A helical minibinder against TsaE

Our starting design was a 91-residue minibinder that rested its second and third helices against the tRNA threonylcarbamoyladenosine biosynthesis protein TsaE, from Bacteria candidate phyla. Every structure and binding effect here was predicted by computer; none was measured in a laboratory.

The target: MKIENPEQMHEYGKALAQHHSILLLEGELGAGKTTLIKGFAEGLGIDPNLVQSPTYAYLNTYADKLLHIDMYRLKSFEELIEKGILNQISEFETIVIEWPKWIDQLDLDTYLHIKIHKLSAELREIELLN

The starting binder: LEELLKNPNLTKSEKVAIVRVLAREYKARLHEAMARVGSPEFFIEAQRLLRELLRARYQSQGYIMQGEYRKAAETIEEAVEEVKALLRKAQ

Backbone model:
């Protein structure tokens, strides 16, 4: 699926919120992950301007409704447990995970796994990995 | 399960895996029973227990990382016993 501009990426994320509770996102820096997540948040009734990547904090929560995790810097599943992230996952119905790791150990119920390909300055391609 | 989790020859990673395998066993039994029984009432209760089982697994694994092995065992065993009770009704 092709995405031609950031507004389309935002609307794609917003549409996903109607049918999906858990998103797993991959894509290089600047691929549009945050734009998609802002759309997803808006589809949940959350102000998209609250959304920012939780790079060094590992997680953010918005309106006690959306859990946003970035696993890029995590080194082990045990670290995920030690930092309290696993317990947070159990407390939220709607979750977005950037750079998902150890998916088989999470045993998440239903999720959508997305890879965003940067094709040009504004053109992106969405690949569904499940 | 408490004695197994207190075994000093097991790493915390191995103990975390033990709890995961246990939870997966009962998750699989619930899904099998849901397919077999086909009752809306059973399906609703089984779905509730699936969510509780996953929550209990995560909490138990957290206790393992804290070295609280009795709490880890009690947490997951309580959820497993609820699952067993529902499975007995499906026999």

On binder helix 2, S13 hydrogen-bonded to the target's E78, V16 lay against F77 and I81, and R20 and R24 reached the stretch from D104 to D107. On helix 3, R55 and R57 formed salt bridges with E91 and D107, while Y58 and M65 supplied nonpolar contact. A script chose the substitutions, always building on the running best. Throughout, residues numbered 65 or lower are the binder's, and those from 77 upward are the target's.

Variant 1. We begin with Q61M on helix 3, where the glutamine only grazed F77, I81 and L86. On this prediction, the substitution would make binding weaker. Methionine settled against F77 and I81, but R20 and R57 lost their hydrogen bonds to Q105. Those losses may have outweighed the local gain.

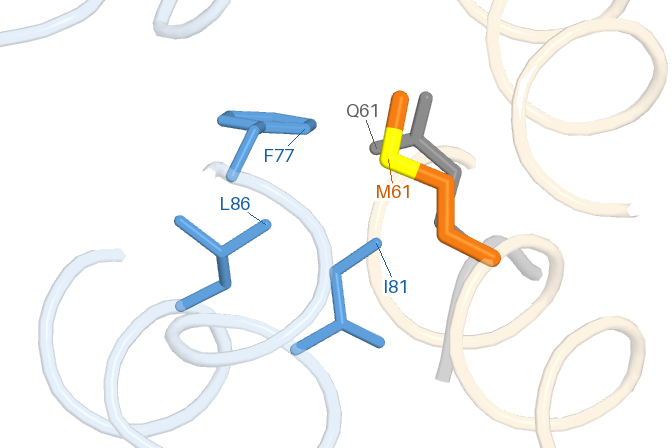
Q61M near target F77, I81 and L86, with the old side chain gray, the new one orange and target residues blue. Dashes in these pictures mark polar contacts in a single prediction; the text goes by what most predictions agree on, which may be fewer bonds.

Variant 2. Next came Y58L with M65Y, both on helix 3. Y58 lay against L86, I89 and S90 and hydrogen-bonded to the L106 backbone; M65 covered E78, I81 and E82. From what the model said, the pair likely diminished binding. Leucine kept the packing but had no hydroxyl for the hydrogen bond, and Y65 missed E82. Either loss could have mattered, despite new contacts elsewhere.

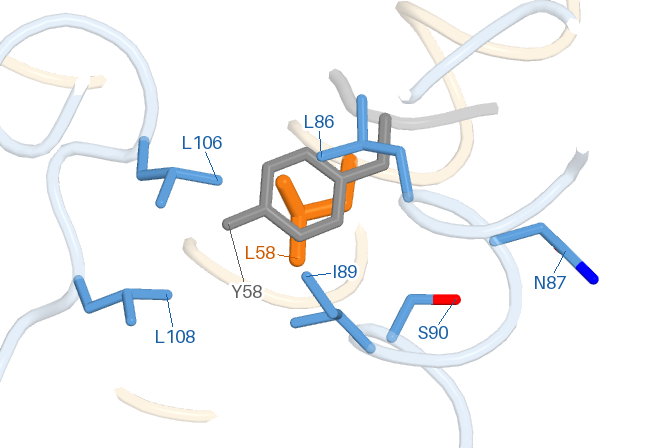
Y58L with target L86, N87, I89, S90, L106 and L108.

Variant 3. V16F put an aromatic ring on helix 2, where valine met F77 and I81. Predicted binding placed it about level with the running best, which we kept. The ring added contact with E78, while S13 lost its hydrogen bond to that residue, perhaps an even trade.

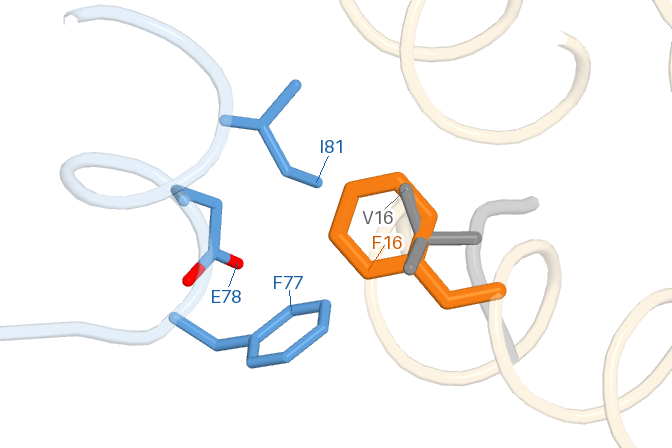
V16F with target F77, E78 and I81.

Variant 4. R57P and Q61Y replaced an arginine that held D107 and the Q105 backbone, and the glutamine at the edge of F77, I81 and L86. On this prediction, binding would be far weaker. The model found no reliable placement for the binder. Proline plausibly disrupted helix 3, though the tyrosine could also have contributed.

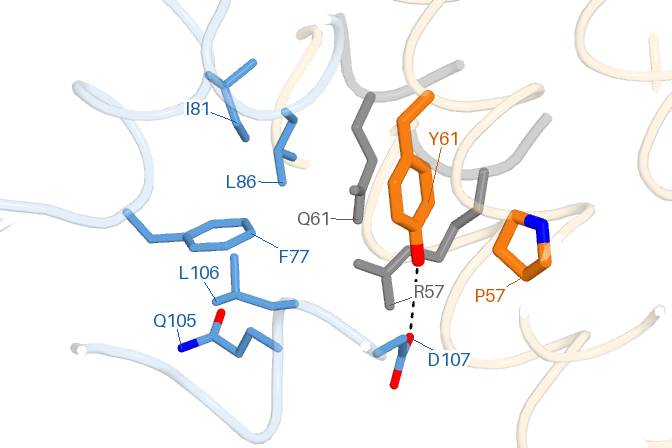
R57P and Q61Y with target F77, I81, L86, Q105, L106 and D107.

Variant 5. R24G and R57Q changed both arginines that formed salt bridges with D107; R24, on helix 2, also bonded to the D104 backbone. The model suggested greatly diminished binding. Both replacements merely brushed the target, although K27 picked up D107. Removing so much positive charge beside an aspartate was probably costly, and glycine may have loosened the helix.

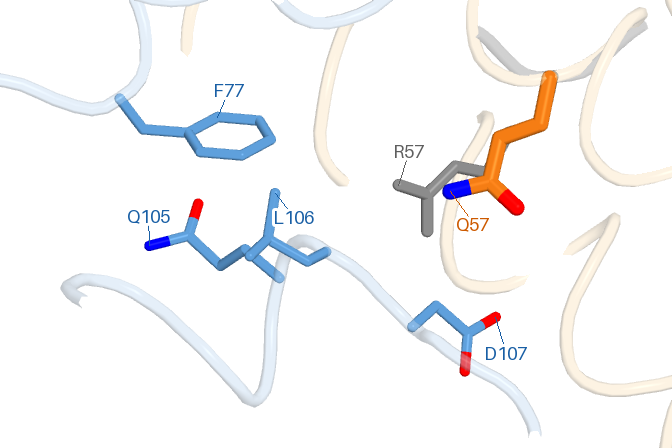
R57Q with target F77, Q105, L106 and D107.

Variant 6. Here R57Q came with G62W. R57 held D107 and the Q105 backbone, while G62, also on helix 3, scarcely reached I81. Predicted binding placed the pair above the running best, and we carried both forward. Tryptophan lay across I81 and E82, Q57 hydrogen-bonded to D107, and R20 took up a salt bridge there. Filling the space beside glycine was a plausible benefit, but neither substitution was tested alone.

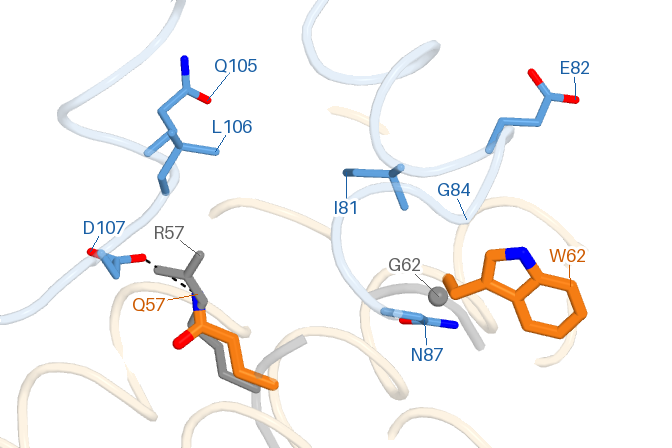
R57Q and G62W with target I81, E82, G84, N87, Q105, L106 and D107.

Variant 7. V16L and R24Q changed the valine against F77 and I81 and an arginine that now only skimmed D107. On this prediction, they would make binding much weaker. Leucine met E78 and I81 but not F77, and Q24 hydrogen-bonded to D107. S13 lost its bond to E78, and W62 slipped off E82. These modest shifts did not readily explain so large a drop.

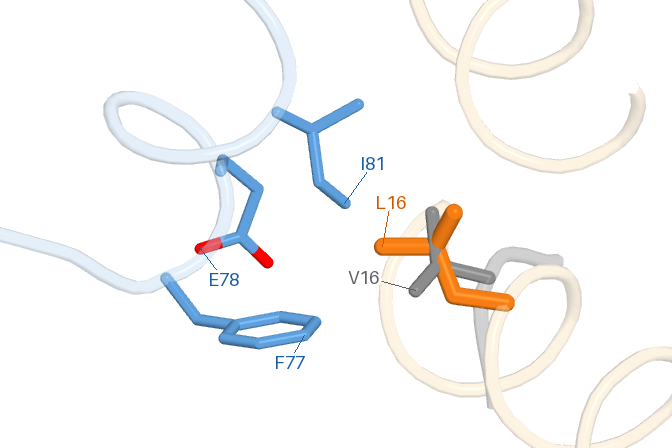
V16L with target F77, E78 and I81.

Variant 8. Q57S shortened the glutamine that hydrogen-bonded to D107. From what the model said, it likely enhanced binding, and it became the running best. Serine itself made no lasting contact, and R20 lost its salt bridge. However, R24 regained the D104 backbone, H31 bonded to D109, and Y58 reached N87. Any benefit seemed indirect, through a resettling of the interface.

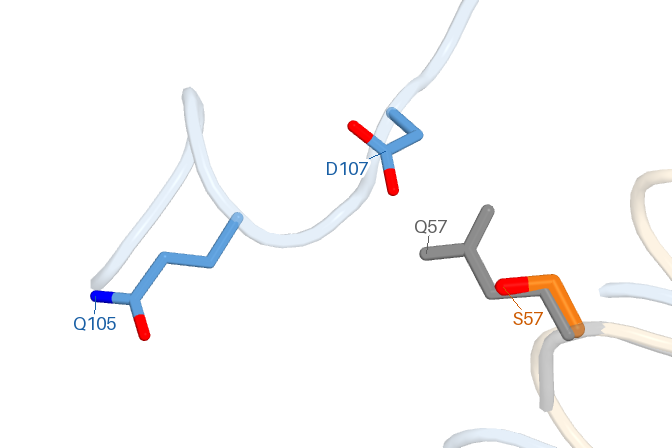
Q57S with target Q105 and D107.

Variant 9. R55I and Q61H altered helix 3, where R55 lay against S90 and paired with E91, and Q61 now rested on I81. Predicted binding fell far below the running best. No trustworthy arrangement of the complex emerged. Isoleucine could not replace the salt bridge, a possible cause, but histidine's share remained unknown.

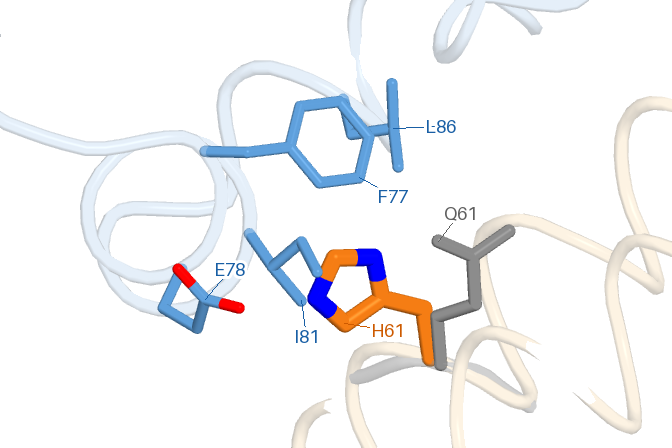
Q61H, with the variant laid onto the earlier design's pose, beside target F77, E78, I81 and L86.

Variant 10. V16K and R20N changed helix 2, where V16 touched I81 and R20 leaned on Q105. On this prediction, binding would be far weaker. The binder could not be placed with confidence. A charge beside nonpolar I81 and a shorter reach at position 20 were both plausible liabilities.

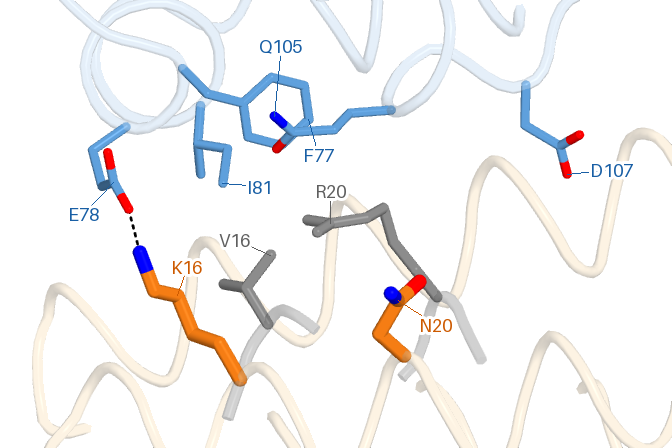
V16K and R20N with target F77, E78, I81, Q105 and D107.

Variant 11. R20A came with K27R, also on helix 2. R20 rested on Q105, while K27 bonded to the D107 backbone and paired with D109. The model indicated that they likely diminished binding. Alanine hardly reached the target. R27 kept the salt bridge but not the backbone bond, and H31 let go of D109. Thinner contact along this stretch probably mattered.

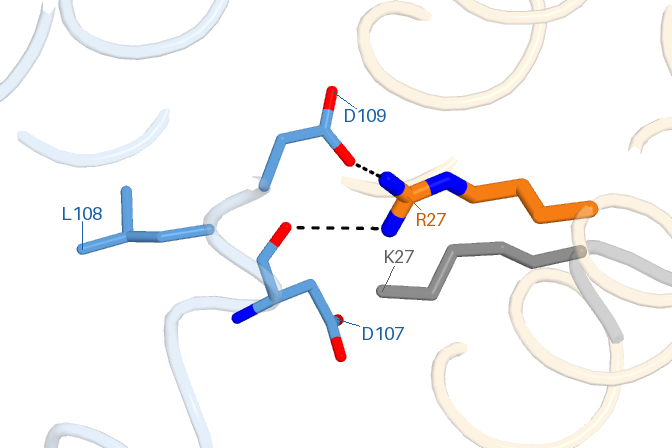
K27R with target D107, L108 and D109.

Variant 12. L54H and M65Y sat toward opposite ends of helix 3's contact face. L54 lightly touched L106 and D107; M65 covered E78, I81 and E82. Predicted binding put the pair far below the running best, and the model settled on no convincing complex. M65Y had now appeared in two unfavorable pairs, which cast suspicion on it without isolating it.

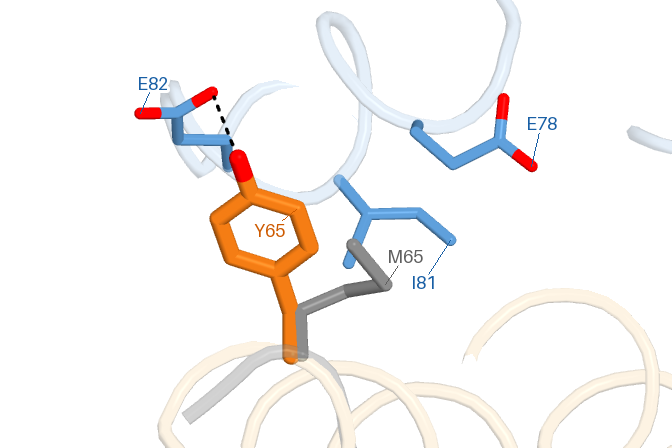
M65Y with target E78, I81 and E82.

Variant 13. S57Q and Q61M replaced a serine with no persistent contact and the glutamine resting on I81. On this prediction, they would make binding stronger, and both were carried forward. Q57 bonded to D107, M61 lay against F77 and I81, and R20 engaged D107 and the backbones of D104 and Q105. Notice that this design differed from variant 6 only by Q61M. The methionine that hurt at the start therefore appeared to help alongside Q57 and W62, perhaps because it could now cover the nonpolar patch while R20 stayed anchored.

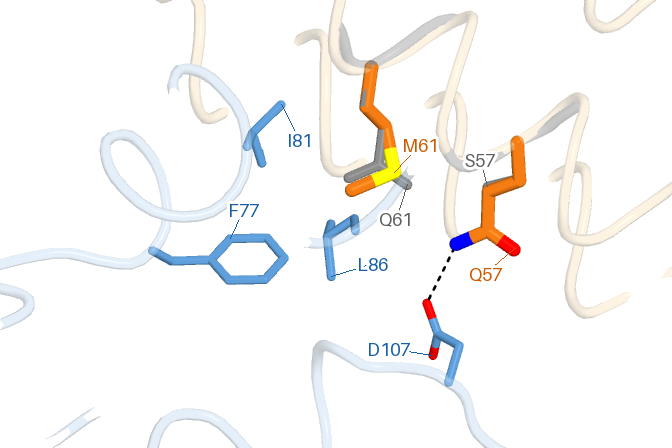
Q61M and S57Q with target F77, I81, L86 and D107.

Variant 14. V16T swapped a methyl group for a hydroxyl in the valine touching I81. From what the model said, it likely diminished binding. Threonine made only glancing contact with I81. Since the two side chains are similar in shape, this suggested that nonpolar character mattered here.

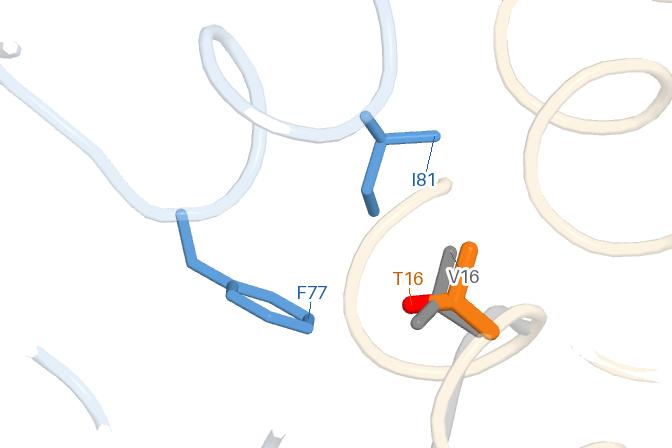
V16T with target F77 and I81.

Variant 15. R20P replaced the arginine holding D107 and the D104 and Q105 backbones. Predicted binding placed it far below the running best. Proline touched D107 but could supply none of those polar bonds, and Q59 and W62 lost hydrogen bonds to N87 and the E82 backbone. Distortion of helix 2 may have added to the cost.

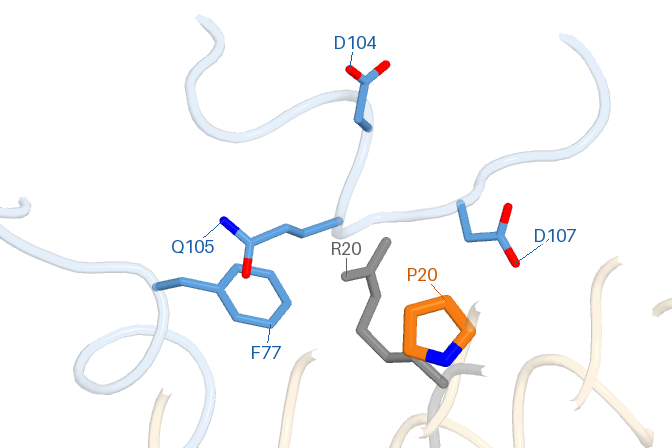
R20P with target F77, D104, Q105 and D107.

Variant 16. R20A, this time alone, trimmed that same arginine engaging D104, Q105 and D107. On this prediction, binding would be weaker. Alanine just grazed D107, the same Q59 and W62 bonds disappeared, and M61 left F77. Because alanine suits helices, the result pointed to the arginine side chain itself, with proline's larger penalty probably reflecting backbone strain.

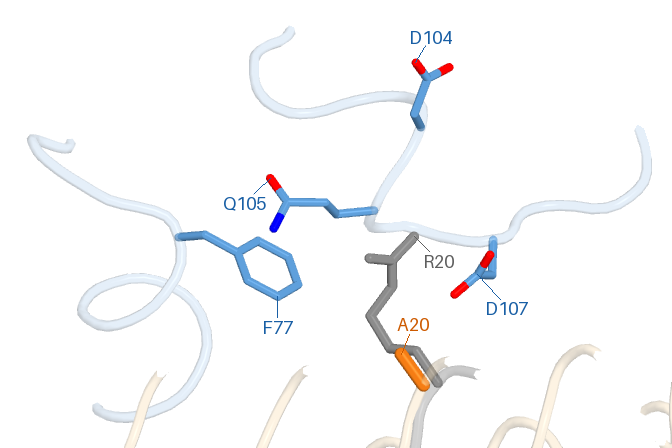
R20A with target F77, D104, Q105 and D107.

Variant 17. Q57P and W62M replaced the glutamine bonded to D107 and the tryptophan that covered I81 and E82 and bonded to the E82 backbone. The model suggested greatly diminished binding and offered no dependable placement. Proline again may have disturbed helix 3, and methionine lacked the ring NH that lets tryptophan donate a hydrogen bond.

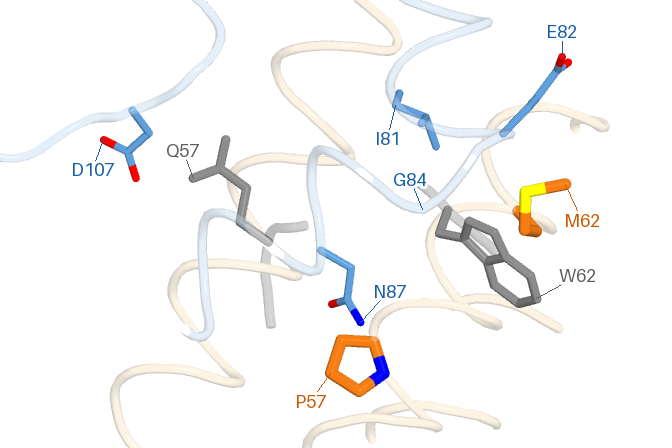
W62M and Q57P with target I81, E82, G84, N87 and D107.

Variant 18. R20K and Q57V changed two partners of D107, with R20 also holding the D104 and Q105 backbones. Predicted binding landed far below the running best, and the binder's position was left uncertain. Lysine kept the charge but lacked arginine's broad hydrogen-bonding head, while valine was nonpolar and less suited to a helix. Either could have been responsible.

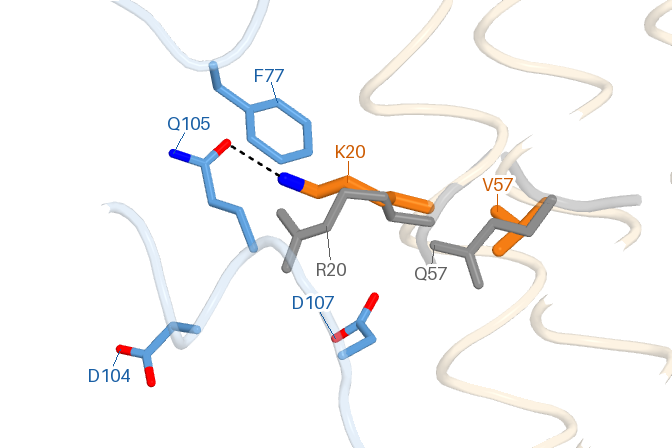
R20K and Q57V with target F77, D104, Q105 and D107.

The overall best was variant 13, carrying R57Q, Q61M and G62W relative to the start. Its predicted binding was far better than the starting design's, and its interface was modelled with confidence.

The final binder: LEELLKNPNLTKSEKVAIVRVLAREYKARLHEAMARVGSPEFFIEAQRLLRELLRAQYQSMWYIMQGEYRKAAETIEEAVEEVKALLRKAQ

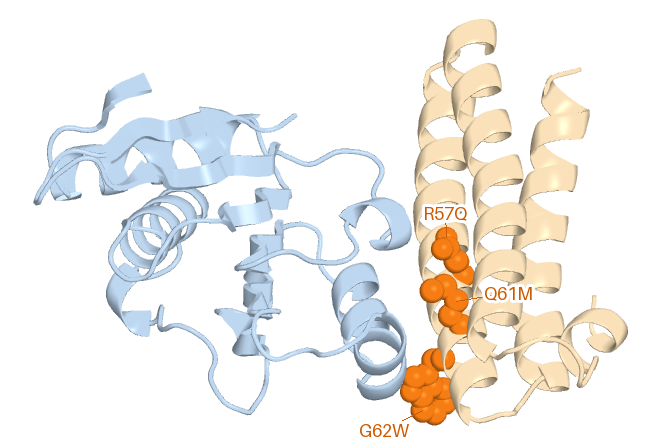
The final complex, with the target pale blue, the binder pale orange and the side chains that differ from the start as orange spheres.

So what did this target want? The predictions favored nonpolar cover over its F77 and I81, supplied by the binder's V16, M61, W62 and M65. Position 16 tolerated phenylalanine but fared worse with polar threonine, and methionine at 61 helped only once its neighbors had changed. Alongside, Y58 covered L86, I89 and S90, and both Y58 and W62 combined an aromatic ring with a hydrogen bond to the target backbone.

Around that patch, the predictions favored long, positively charged side chains facing acidic residues. Arginine at 20, reaching D104, Q105 and D107, had the clearest support. K27 facing D109 and R55 facing E91 also seemed worth keeping, although they were changed only in pairs. Position 57 did well with a neutral polar residue, glutamine or serine, and S13, H31 and Q59 added peripheral hydrogen bonds.

The predictions argued against proline in either contact helix, polar residues at 16, shortening R20, and stripping several partners from D107 at once.